Biochemist: The target is a bacterial HNH nuclease domain-containing protein, possibly just one domain of it: MVRYGSPQTVLPRLGQGSFRVMVTDAYQRRCAVTQERTLPALEASHIKPYSDNGPHKIENGILLRSDIHRLFDNGYVTITTDLTFEVSNRIKEEFENGRDYYALNGRRILVPRNSIFRPSPEFITWHNENKYLG

The starting design is a 77-residue minibinder: DKEKGKALLKMLKRHLEKKEKEGKDPKDLLYLFYYVIQPFKGEKKSKKIVEKLEKMPPDDIFKIMKEAAKKYEKKLQ

How does it sit?

Structural biologist: All structures and outcomes here are model predictions, and experiments might disagree. The binder's first helix lies against target Met22, Asp25, Ile58 and Phe117, with salt bridges to Asp25 and Glu59. Its second helix covers the target from Leu11 to Met22 and hydrogen-bonds to Ser18. Its third reaches target Leu11 and Leu14. Each trial mutates the parent, meaning the best design so far.

Biochemist: The first trial is K47Q. Binder Lys47 packs against target Leu11. Does the mutation improve complementarity?

Structural biologist: No, predicted binding is essentially unchanged, so the parent stays. Gln47 also rests on target Leu11, suggesting that this contact needs no positive charge.

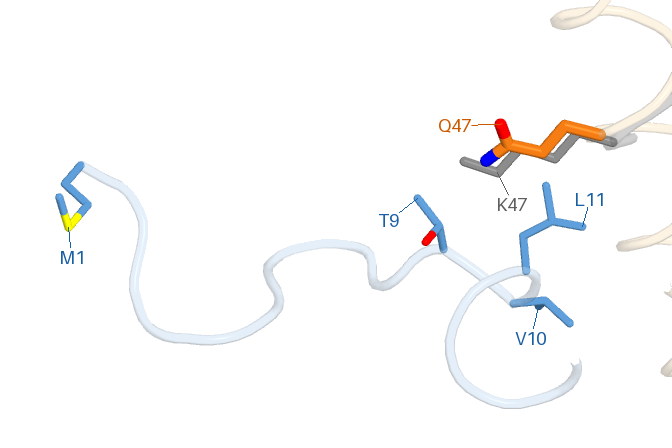
K47Q near target Val10 and Leu11, with the old side chain gray, the new one orange and target residues blue. Each close-up shows one of several predicted models, with close polar atoms joined by dashes; some don't hold up in repeat predictions, and the text doesn't count them.

Biochemist: Next come D28N, L29Q, Y34N and E51D. Asp28 meets target Gly17, Ser18 and Val21, Leu29 grazes the last two, Tyr34 contacts target Leu11, and Glu51 has no steady partner. Will the target be bound less tightly?

Structural biologist: Yes, far less tightly, the model predicts. It cannot place the variant reliably. Trading hydrophobic side chains for polar ones may hurt, but no mutation is isolated.

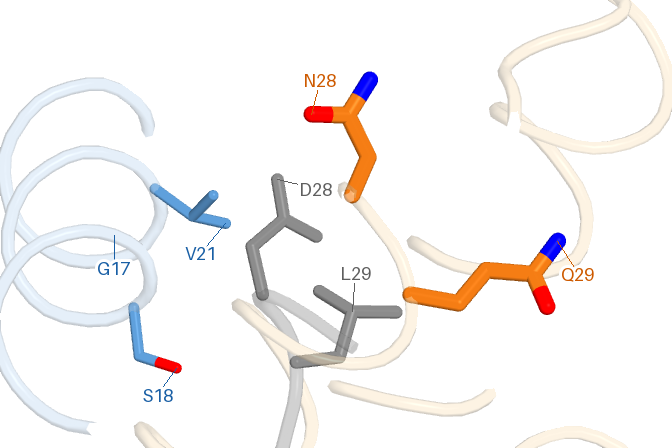
D28N and L29Q, overlaid on the parent's pose, near target Gly17, Ser18 and Val21.

Biochemist: Now L8I, R14I, L29F and L30M. Leu8 contacts target Phe117, Arg14 pairs with target Asp25, Leu29 brushes target Ser18 and Val21, and Leu30 meets target Leu14. Is binding diminished?

Structural biologist: Yes, greatly diminished in the prediction, with no dependable pose. Isoleucine cannot supply Arg14's salt bridge, though the three reshaped hydrophobic side chains could also matter.

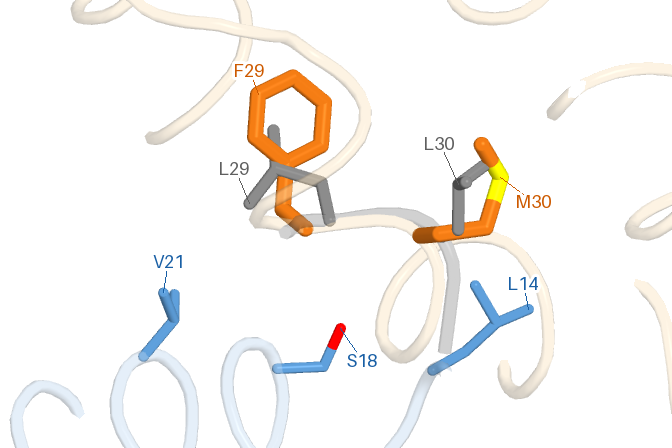
L30M and L29F, overlaid on the parent's pose, near target Leu14, Ser18 and Val21.

Biochemist: Glu3 only skims target Ile116. Any binding penalty from E3K?

Structural biologist: None is predicted, and no bonus either, so the parent stands. Lys3 is just as peripheral, which probably explains why reversing the charge matters so little.

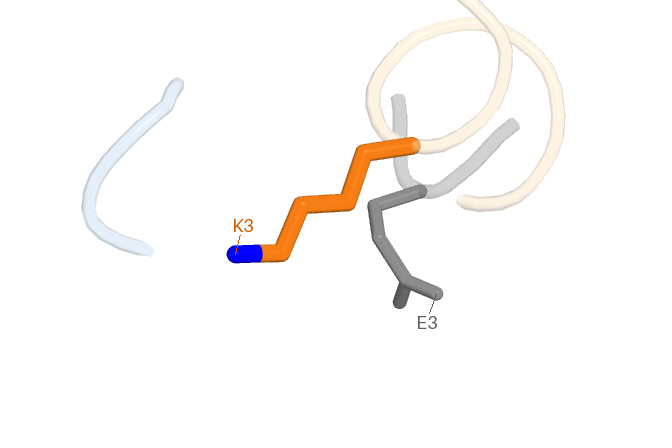
E3K, with no target residue close enough to be drawn.

Biochemist: Leu32 lies against target Met22. Is binding enhanced by L32D?

Structural biologist: No, predicted binding falls sharply, and the placement becomes uncertain. Aspartate would probably have to shed water against a nonpolar methionine with no compensating charge.

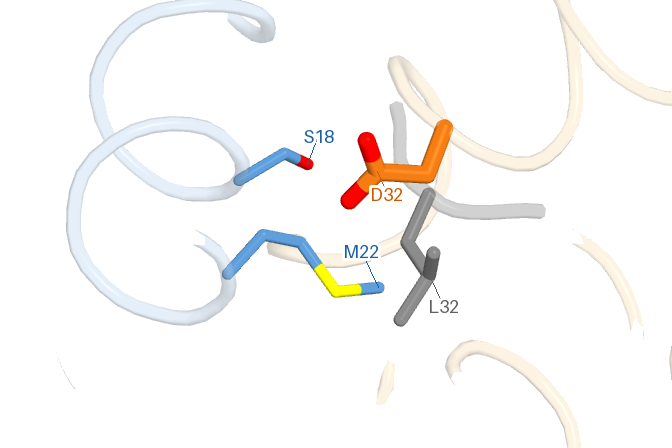
L32D near target Ser18 and Met22.

Biochemist: Take E3Q, K4M, L29P and L30R. Lys4 bridges to target Glu59 and contacts Ile116, Leu30 meets target Leu14, and Glu3 and Leu29 are marginal. Does the fit improve?

Structural biologist: No, modelled binding is much worse, without a trustworthy pose. A lost salt bridge, a proline within a helix and a charge beside leucine are all plausible causes.

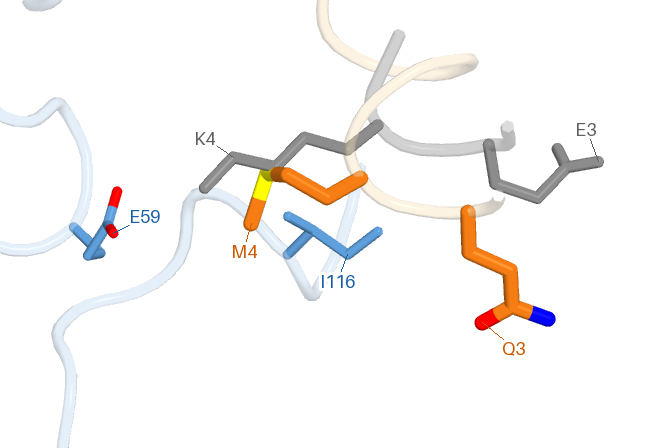
K4M and E3Q near target Glu59 and Ile116.

Biochemist: What about K18Q, K27Q, Y31Q and K47V? Lys18 sits near the like-charged target Arg29, and Lys27 makes no steady contact. Tyr31 covers target Leu11, Leu14 and Gly15 and has a backbone hydrogen bond with Ser18. Lys47 meets target Leu11. Is the target held less tightly?

Structural biologist: Yes, less tightly, as computed. Gln18 avoids the repulsion, Gln27 grazes target Ser18, and Val47 shifts to target Val10. Gln31 keeps target Leu11 and Ser18 but loses Leu14 and Gly15. That reduced coverage may outweigh any relief.

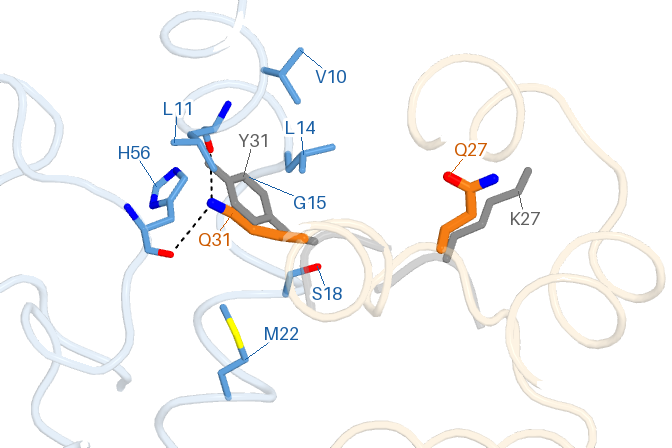
Y31Q and K27Q near target Leu11, Leu14, Gly15 and Ser18.

Biochemist: Met11 nestles among target Met22, Asp25 and Ile58. Does M11K diminish binding?

Structural biologist: Yes, severely, according to the model, which finds no convincing pose. Despite target Asp25 nearby, this seems to be a hydrophobic pocket that resists a buried charge.

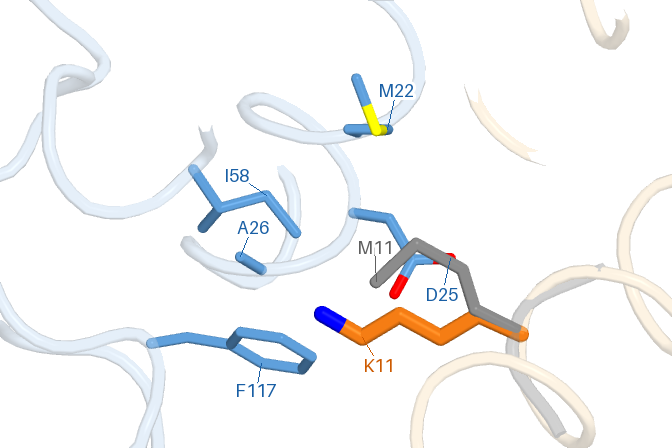
M11K, overlaid on the parent's pose, near target Met22, Asp25, Ile58 and Phe117.

Biochemist: Then L8I, D28E, Y31F and L32V. Leu8 meets target Phe117, Asp28 and Tyr31 line the target helix around Gly15 and Ser18, and Leu32 meets target Met22. Any penalty?

Structural biologist: Yes, a large predicted penalty. Most contacts survive, and Phe31 and Val32 even add some, while Glu28 loses target Gly17 and binder Glu54 loses target Leu14. Those changes don't readily explain so large a drop.

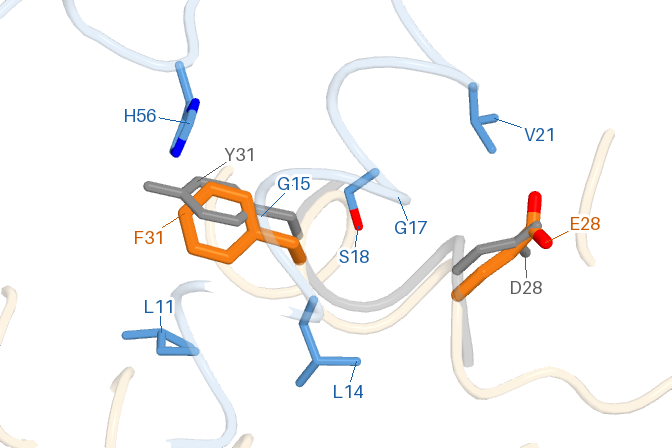
Y31F and D28E near target Leu14, Gly17, Ser18 and His56.

Biochemist: Consider A7I, R14E, H15E and K47E. Ala7 touches target Phe117, Arg14 and His15 both engage target Asp25, and Lys47 contacts target Leu11. Is binding enhanced?

Structural biologist: No, it is expected to be far weaker, and no pose is reliable. The glutamates at 14 and 15 would likely repel target Asp25, and isoleucine may crowd Phe117.

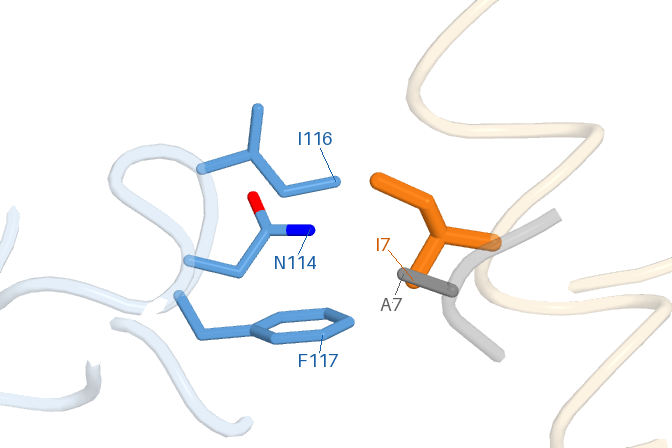
A7I near target Asn114, Ile116 and Phe117.

Biochemist: Next are E3D, K4F, A7R and D28Y. Glu3 and Lys4 lie by target Ile116, with Lys4 bridging to Glu59. Ala7 meets target Phe117, and Asp28 sits at target Gly17, Ser18 and Val21. Is complementarity better?

Structural biologist: No, computed binding worsens greatly, and the docking is unresolved. Phenylalanine cannot form the salt bridge, and positions 7 and 28 may lack room for bulky replacements.

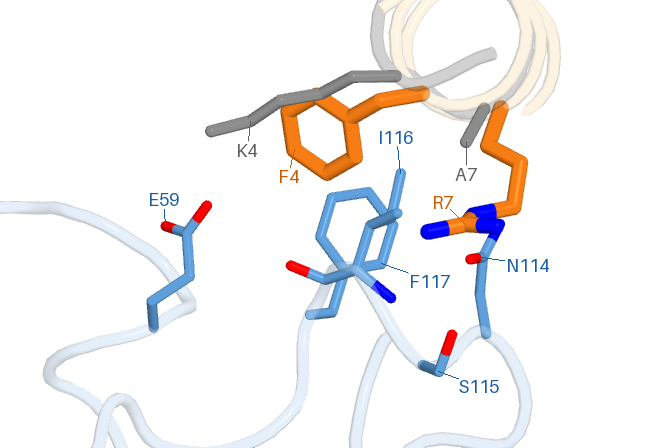
K4F and A7R, overlaid on the parent's pose, near target Glu59, Ile116 and Phe117.

Biochemist: Tyr31 spans target Leu11, Leu14 and Gly15. Will Y31E alone loosen binding?

Structural biologist: Yes, drastically in the prediction, leaving no credible pose. Glutamate probably suits this nonpolar patch poorly, being charged and lacking the broad ring.

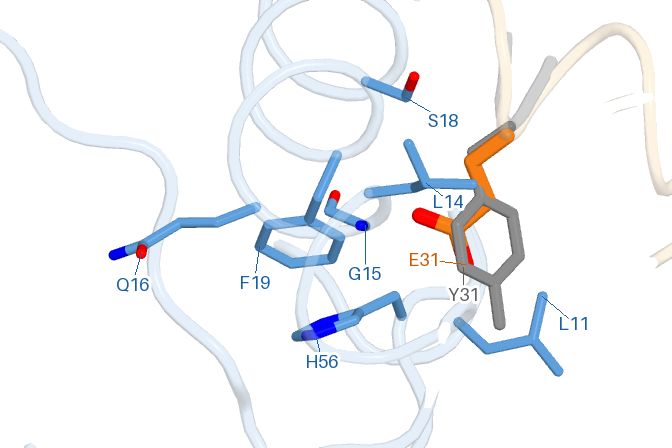
Y31E near target Leu11, Leu14, Gly15 and Ser18.

Biochemist: Now K10E, R14E, D28S and K41I. Neither lysine has a steady partner, Arg14 pairs with target Asp25, and Asp28 contacts target Gly17, Ser18 and Val21. Is binding diminished?

Structural biologist: Yes, modelled binding is much diminished. Glu14 puts a like charge beside target Asp25, and Ser28 keeps only the backbone hydrogen bond with target Ser18. Either could contribute, while Glu10 and Ile41 remain unengaged.

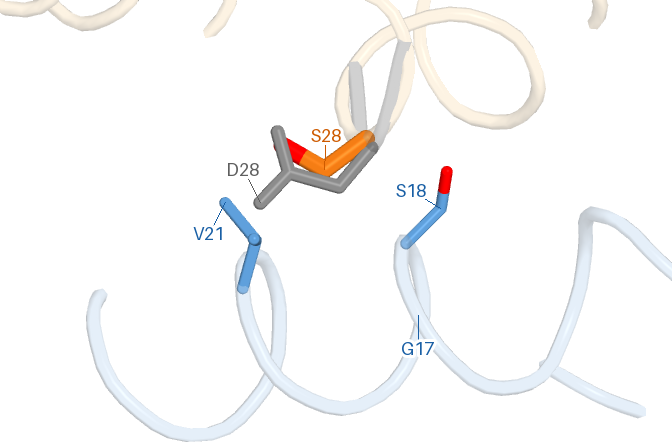
D28S near target Gly17, Ser18 and Val21.

Biochemist: His15 packs on target Val21 and Asp25 and hydrogen-bonds to the aspartate. Any penalty from H15R?

Structural biologist: Yes, a heavy one is predicted, and the pose becomes doubtful. Arginine could pair with aspartate in principle, so the compact ring's fit probably matters more than charge.

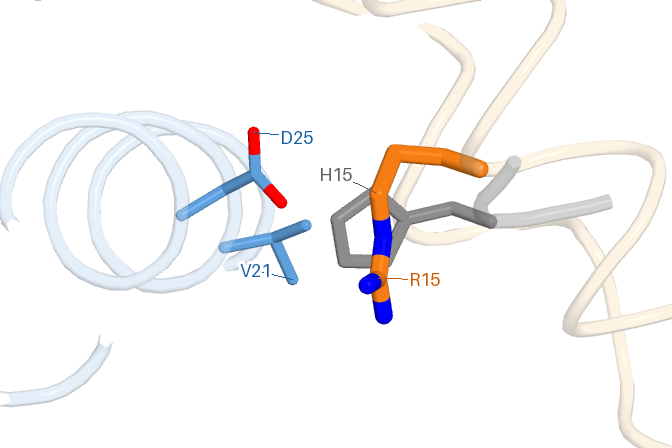
H15R near target Val21 and Asp25.

Biochemist: How about L8K, Y34E, Y35F and E54I? Leu8, Tyr34 and Glu54 contact target Phe117, Leu11 and Leu14, respectively. Tyr35 meets target Met22 and Lys57 and hydrogen-bonds to the His56 backbone. Is binding enhanced?

Structural biologist: No, predicted binding drops steeply, with no secure placement. The new charges at 8 and 34 would face hydrophobic residues, a likely cause that this combination cannot isolate.

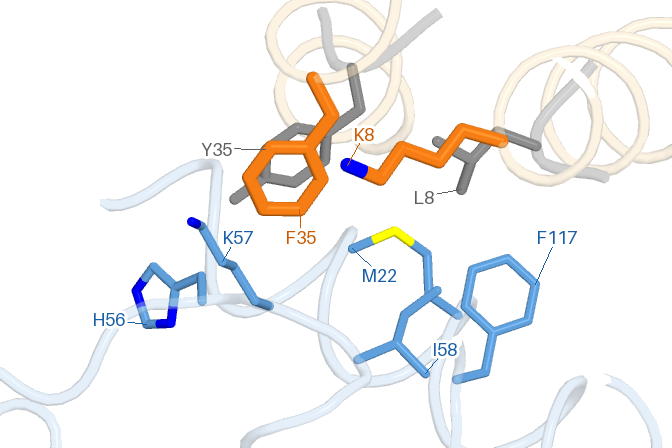
Y35F and L8K near target Met22, His56, Lys57 and Phe117.

Biochemist: Glu51, on the third helix, has no steady target contact. Does E51I improve complementarity?

Structural biologist: Yes, predicted binding improves, and this becomes the parent. Ile51 packs against target Pro7 and Leu11, apparently extending the hydrophobic interface onto surface that glutamate left unused.

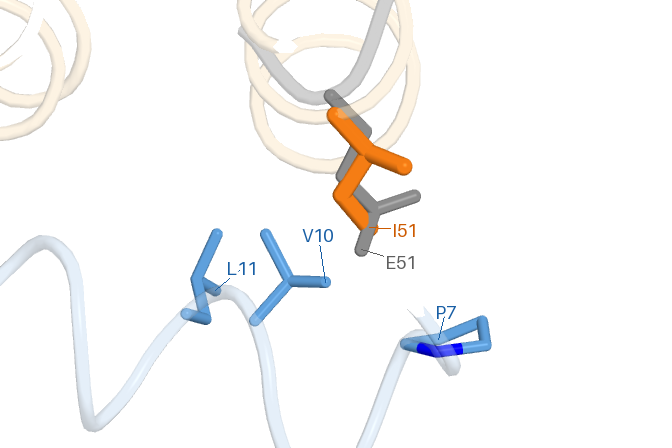
E51I near target Pro7, Val10 and Leu11.

Biochemist: On that parent come D1S, K18I, Y35M and E54D. Asp1 is unengaged, and Lys18 is near target Arg29. Tyr35 contacts target Met22, His56 and Lys57. Glu54 here meets target Val10 and Leu14 and bridges to Arg13. Will the target be bound less tightly?

Structural biologist: No, more tightly, by prediction, so all four carry forward. Ser1 and Ile18 have no steady contacts, Met35 keeps only target Met22, and Asp54 only the salt bridge. Tyr31 gains target His56, Tyr34 regains Leu11, and Leu32 adds a backbone hydrogen bond with Ser18, while Ile51 loses Leu11. Removing the repulsion or resettling the second helix may help, but the credit is shared.

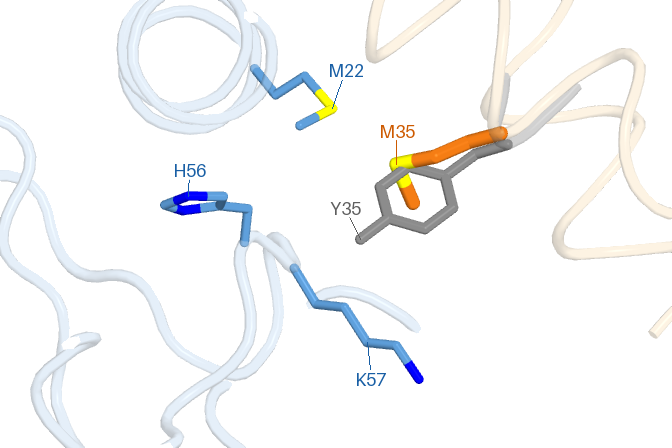
Y35M near target Met22, His56 and Lys57.

Biochemist: Lys19 has no steady partner. Is binding diminished by K19F?

Structural biologist: No, computed binding is about the same, and the parent is kept. Phe19 just brushes target Val21 while Asp28 loses that contact, so there is probably little net gain.

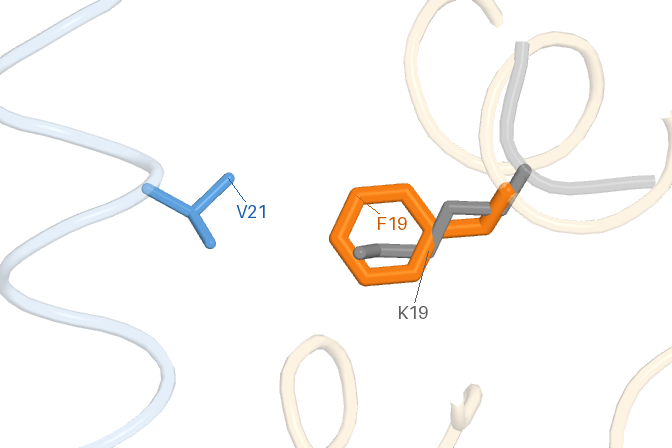
K19F near target Val21.

Biochemist: Which design is best overall?

Structural biologist: The one carrying D1S, K18I, Y35M, E51I and E54D, predicted to bind far better than the start, with a confidently modelled interface: SKEKGKALLKMLKRHLEIKEKEGKDPKDLLYLFYMVIQPFKGEKKSKKIVIKLDKMPPDDIFKIMKEAAKKYEKKLQ

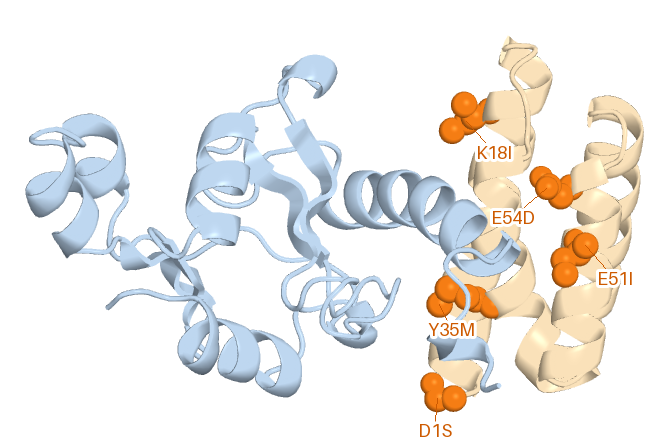
The final complex, target pale blue and binder pale orange, with side chains that differ from the start as orange spheres.

Biochemist: So what does this target want from a binder?

Structural biologist: The predictions favor hydrophobic coverage bordered by matched polar groups. Single mutations support Met11 and Leu32 against target Met22, Tyr31 over target Leu11 to Gly15, and His15 at target Val21 and Asp25. They also favor isoleucine at 51, which ends up against target Val10.

Evidence from combined mutations is less certain. It favors Ala7 and Leu8 at target Phe117, Asp28 by target Ser18, and Leu30 and Tyr34 on the target's leucines. The best design has salt bridges from Lys4, Arg14 and Asp54 to target Glu59, Asp25 and Arg13, respectively. Position 35 can do without tyrosine, and 3, 19 and 47 tolerate the single changes tried.

The predictions argue against charges at 11, 31 and 32, arginine at 15, and probably acids facing target Asp25.